Side-chain replacements in a minibinder against an RNase P subunit

The surface covered by the binder spanned helices, strands and loops of an RNase P subunit from the TACK group of archaea. The binder was a helical protein of 87 residues.

Target sequence: MFLFNIIEWTCVNKSRRLQKRIAQERVKTLFLNAINYSSSNPEVSRQQLEIIKRILLKFNIRLAYPYKIFFCRKCKSPLLPGMDSKIRIVNKPKLHVKILCLKCGNAYRKFIV

Starting binder: SKWEDFLEIFEEVKEEAEEKGLSKKEAIKEAKKTVNKKFKGNPEARKDAIALVEAFVKHLFKEKSYEEAFEAYEEIFIAIGVQYENQ

The predicted pose of the binder on its target:
């Protein structure tokens, strides 16, 4: 039994878990900055959204809540609501959200639950 | 900011329902009062917030899982808040 190999494998896995946690914290910070810059500096806001996407890809982290709605499903562009997209709340047939990408014209629905 | 206002409504709704032991009907009524107060002078945002908070309270009482309900709505709350900030 290679006790050295087992310890080394465990250290690598622990480091990768730590790297993912650090990446997720960086993404969270970038996201808060991006939405706070939305009105005052929209180009910086869009650049920060692009950086978030690159970090998630680099660390193989799925694009999930709360980031998904800030990117177009079709053209993949960063979307600042009210500038790059229009979001509507619709209650028929059941509660859902209509998202229109103003960059490529794609429209889709997101049902809650 | 307006997106923080949207987010705060749902924390307040949860806290008030738990603290006072409100029924679903009472929780919806109190949530609508909070929305009406917070979005005074912005009828479009108020309409969206009322629709979302009513749905959120119904979901919370049906599933009894704040974390699942909040995750489903948080993304939308933030996005709608940003939209009204940019208008």

All structures were modelled, and every outcome came from comparing predicted interfaces, with no experimental measurement. At the start, the binder's fourth helix ran from the target's Pro66 and Ile69 to its Pro81 and Ile87. The third helix lay against the target's Ile89, and the first touched its Ile35 and Asn36.

The first variant, E75P/V82I, ranked better than the starting design. In the fourth helix, Glu75 had formed a salt bridge with the target's Lys110 and hydrogen bonds to its backbone, whereas proline rested on the target's Pro66 and Tyr67. Ile82 kept valine's contacts with the target's Ile35 and Pro81 and added Ser38. The binder's Asp48 also gained a salt bridge to the target's Arg88. Improved nonpolar fit may have outweighed the lost bonds, and both replacements were carried forward.

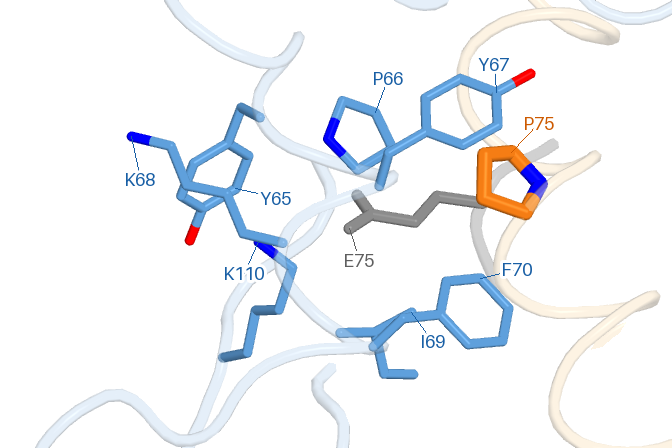
E75P, with the old side chain in gray, the new one in orange and target residues, including Pro66, Tyr67 and Lys110, in blue. Only one of the repeated predictions is pictured each time, with dashes for its possible hydrogen bonds; the description keeps to bonds found in a majority of the models.

A51L/E74A was favored by the calculation. In the third helix, Leu51 packed against the target's Ile89 and Asn91, where alanine had touched the former and made a backbone hydrogen bond to the latter. Ala74 gave up a hydrogen bond to the target's Tyr67. Leucine plausibly covered the strand more fully, although its effect was not isolated. This became the best design so far, the basis for the next variant.

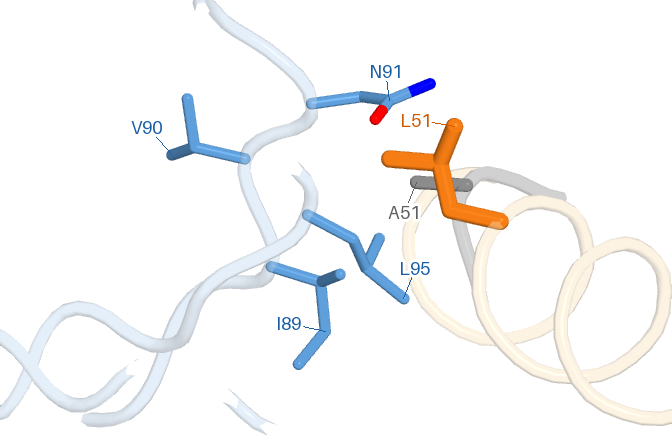
A51L beside the target's Ile89 and Asn91.

With A72K/Q83N, the ranking hardly moved, and neither replacement was kept. Lys72 reached the target's Ile112 and Val113, which alanine had only grazed. Asn83 preserved glutamine's hydrogen bond to the backbone of the target's Ile87 and added one to Gly82, so a shorter amide seemed adequate.

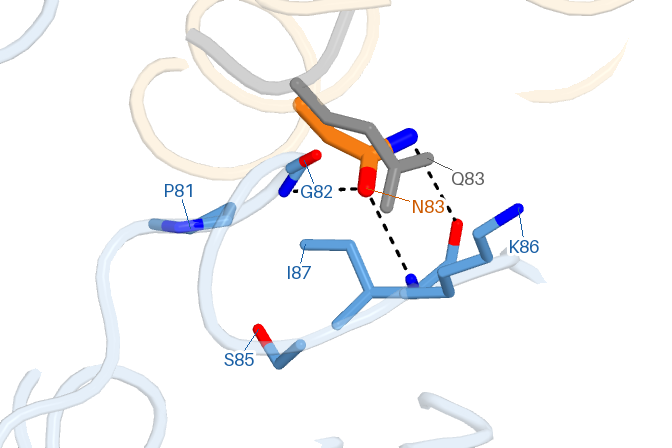
Q83N with the target's Pro81, Gly82 and Ile87.

L51K/P75E ranked worse than the best design so far. Lys51 retained leucine's contacts and bonded to the backbone of the target's Ile89, while Glu75 recovered its original polar bonds. However, the salt bridge between the binder's Asp48 and the target's Arg88 disappeared. The new bonds may not have repaid the cost of stripping water from charged groups.

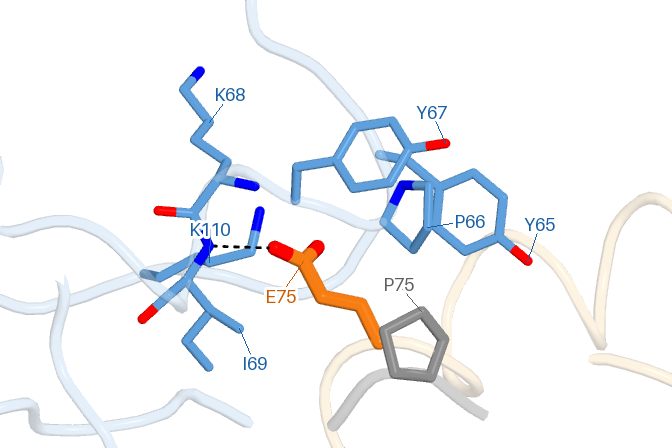
P75E near the target's Lys68, Ile69 and Lys110.

L51F/I76E was predicted to be harmless but offered no gain. Phe51 met the same target residues as leucine. Position 76 exchanged packing on the target's Pro66, Ile69 and Val97 for a salt bridge to Lys110 and contact with Ile112, which perhaps compensated.

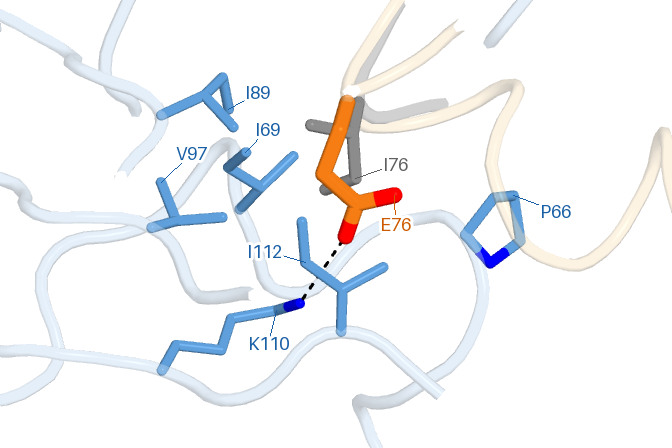
I76E among the target's Ile69, Val97, Lys110 and Ile112.

The calculation disfavored P75V/Q83Y. Val75 kept proline's partners. Tyr83 extended to the target's Lys86 but lacked glutamine's hydrogen bond to the Ile87 backbone, and the binder's Asp48 lost its bond to the backbone of the target's Ile89. Weaker anchoring along this strand was a likely cause.

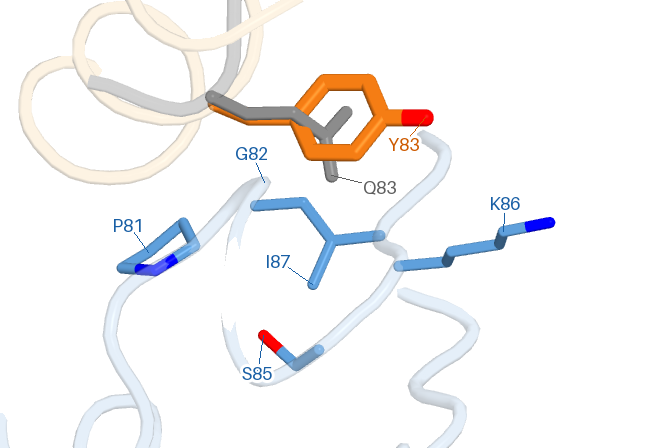
Q83Y alongside the target's Lys86 and Ile87.

L52A/I82T was predicted to bind more weakly. Ala52 scarcely reached the target's Ile89, on which leucine had rested, and Thr82 kept the target's Pro81 but lost Ile35 and Ser38. Both replacements removed nonpolar bulk, probably loosening the fit.

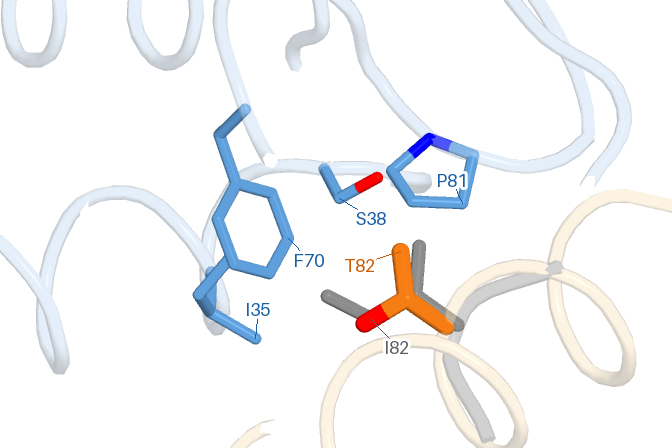
I82T facing the target's Ile35, Ser38 and Pro81.

E44W/E71L also ranked worse. Trp44 lay against the target's Arg88, which glutamate had only brushed, but Leu71 could not maintain the hydrogen bond to the target's Tyr67. The binder's Pro75 and Ile76 lost packing too, suggesting that this end of the fourth helix had shifted.

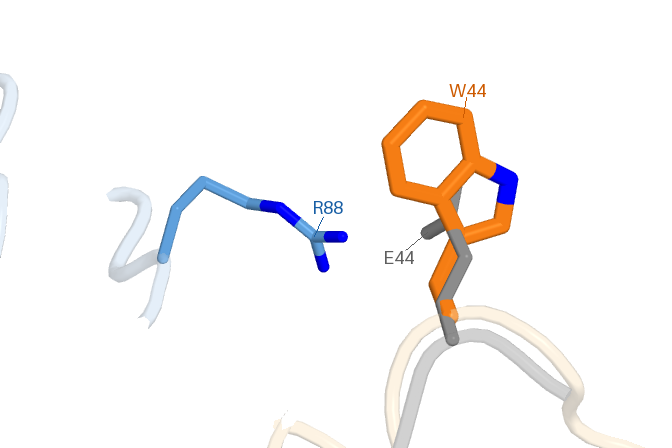
E44W next to the target's Arg88.

L51D/A72W was predicted to be harmful. Asp51 largely relinquished leucine's hold on the target's Ile89 and Asn91. Trp72 went well beyond alanine, contacting the target's Tyr65, Pro66 and Ile112. A short, charged side chain probably suited Ile89 poorly, though the bulky tryptophan may have contributed.

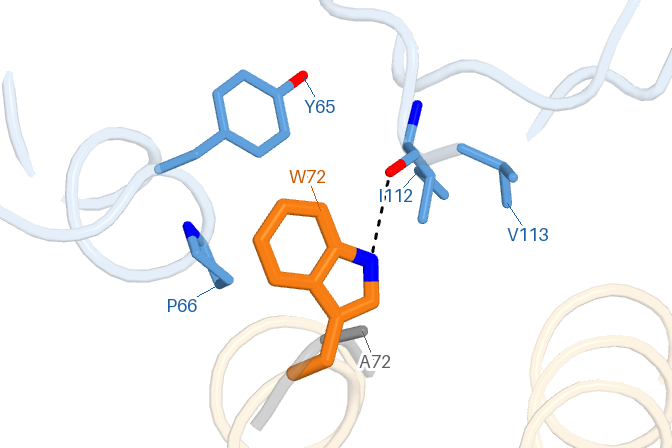
A72W amid the target's Tyr65, Pro66 and Ile112.

For L52E/E85K, the ranking was far worse. Glu52 still touched the target's Ile89, but placed a carboxylate where leucine had offered hydrocarbon. Position 85 barely met the target's Ser39 before or after. Partial burial of the charge at 52 was therefore the likelier explanation.

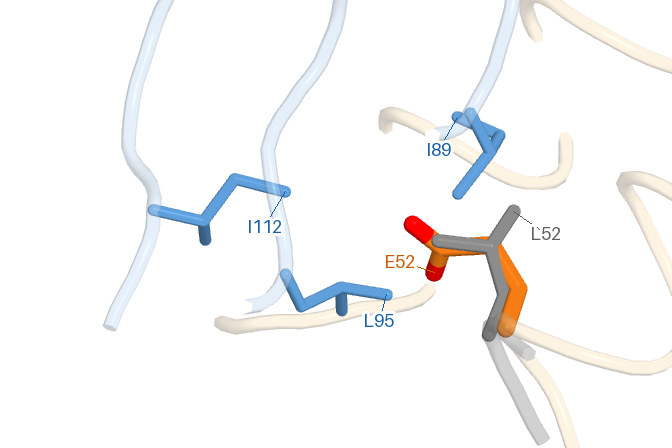
L52E with the target's Ile89, Leu95 and Ile112.

E44D/A72Y left the ranking essentially unchanged. Asp44 and Tyr72 turned glancing contacts into packing on the target's Arg88 and Val113, respectively, while the binder's Ile76 moved off the target's Pro66 and Ile69. Extra contact at the margins brought no evident net benefit.

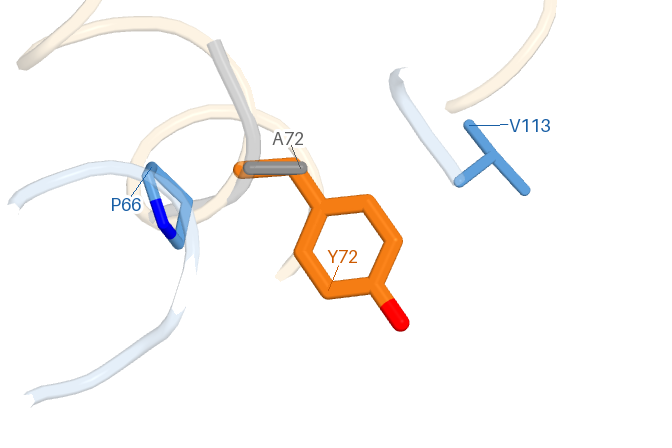
A72Y near the target's Pro66 and Val113.

Y84G/Q87K was predicted to be neutral. Neither tyrosine nor glycine at 84 engaged the target steadily, and Lys87 lost only a faint contact with the target's Lys86. New hydrogen bonds from the binder's Lys2 produced no overall advantage.

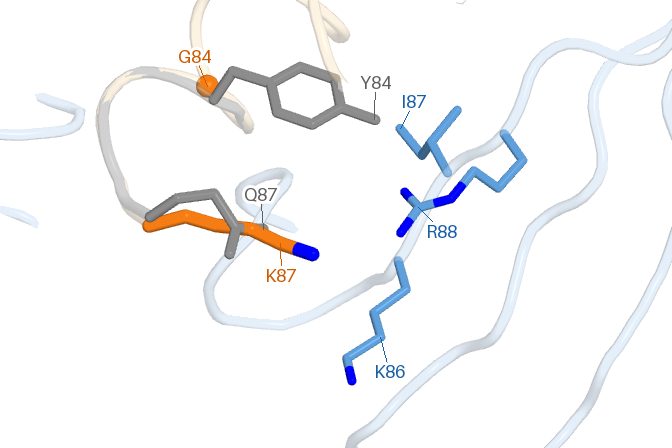
Q87K and Y84G near the target's Lys86, Ile87 and Arg88.

I78E/A79G was strongly disfavored. Ile78 had packed on the target's Ile35, and Ala79 on its Ile69 and Phe70. Their successors barely touched the target, and the binder settled into an altered pose. Charge beside a hydrophobic patch and a helix-weakening glycine could each have been responsible.

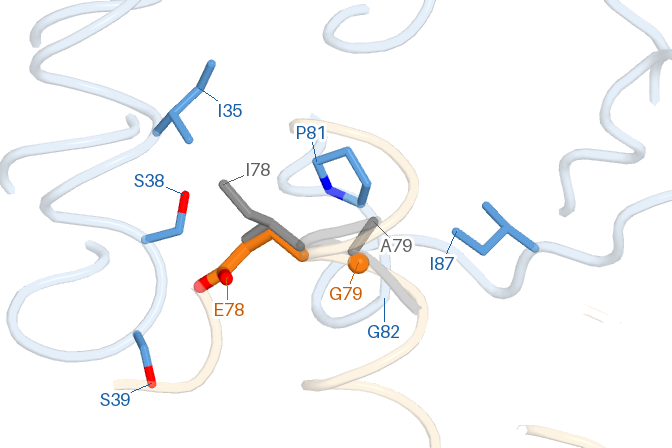
A79G and I78E, with the old binder laid onto the new pose, near the target's Ile35, Pro81 and Ile87.

D48Q/Q83R was predicted to bind much more weakly. Gln48 kept aspartate's backbone hydrogen bond to the target's Ile89 but lost the salt bridge to Arg88, while Arg83 reproduced glutamine's contacts. The contacts changed little for so large an effect. Electrostatics may account for it, since a negative charge was removed and a positive one added near the target's Lys86 and Arg88.

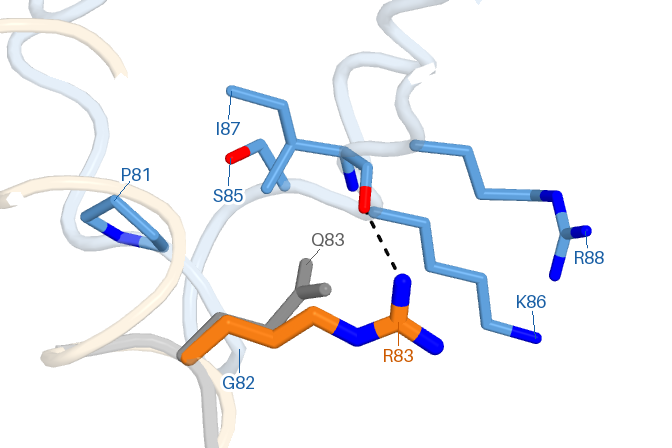
Q83R beside the target's Lys86, Ile87 and Arg88.

W3F/Y84W ranked about level with the best design so far. In the first helix, Phe3 covered the target's Ile35 and Asn36 as tryptophan had, suggesting that either ring would serve. Position 84 again made no lasting contact.

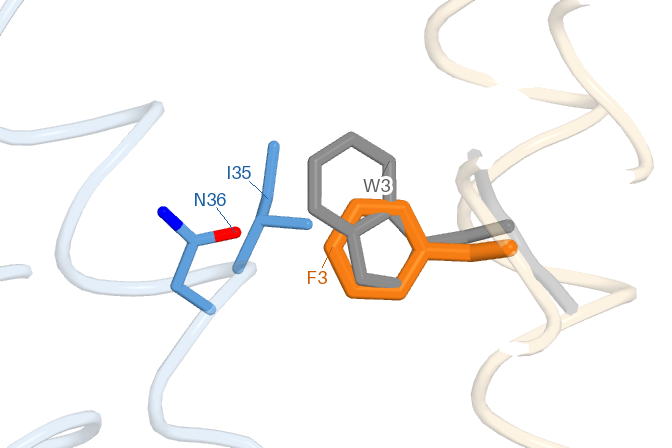
W3F against the target's Ile35 and Asn36.

D48V/Q83H was disfavored by the calculation. Val48 still packed on the target's Ile89 but lost both the backbone hydrogen bond and the Arg88 salt bridge. His83 lacked glutamine's bond to the target's Ile87. Both polar anchors on the strand were thus gone, although their separate contributions remained unknown.

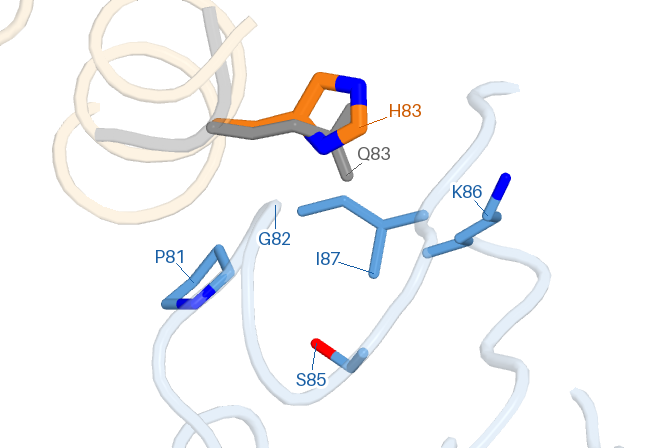
Q83H with the target's Pro81, Gly82, Lys86 and Ile87.

The best design overall was therefore the second variant, which carried A51L/E74A/E75P/V82I. It ranked better than the start, and its interface was predicted with confidence.

Final binder: SKWEDFLEIFEEVKEEAEEKGLSKKEAIKEAKKTVNKKFKGNPEARKDAILLVEAFVKHLFKEKSYEEAFEAYAPIFIAIGIQYENQ

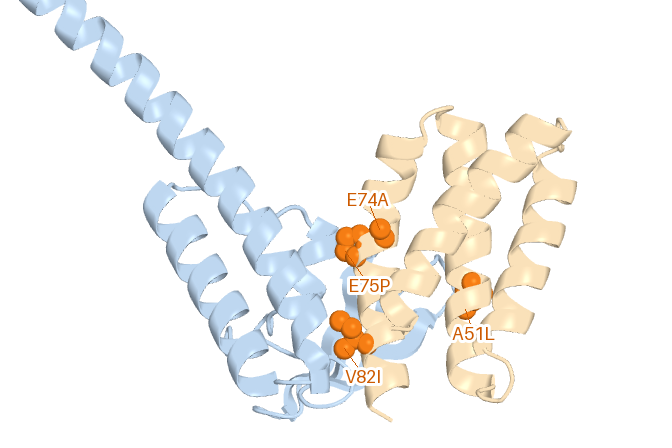
The final complex, with the target in pale blue, the binder in pale orange and side chains that differ from the start as orange spheres.

Because replacements came in pairs, preferences at single positions remained inferences. The predictions favored nonpolar binder residues over the target's hydrophobic patches: leucine or phenylalanine at 51 and leucine at 52 over Ile89, proline at 75 against Pro66 and Tyr67, isoleucines at 78 and 82 over Ile35, and alanine at 79 against Ile69 and Phe70. They also favored a few well-placed polar groups, namely aspartate at 48 for the target's Arg88 and Ile89 backbone, a neutral amide at 83 for its Ile87 backbone, and possibly glutamate at 71 for its Tyr67. Binder positions 84 and 87 appeared permissive, and 76 tolerated a glutamate that paired with the target's Lys110. On these predictions, a design should avoid charge at 51, 52 or 78, smaller side chains at 52, 79 or 82, loss of the acid at 48, and aromatic or positive residues at 83.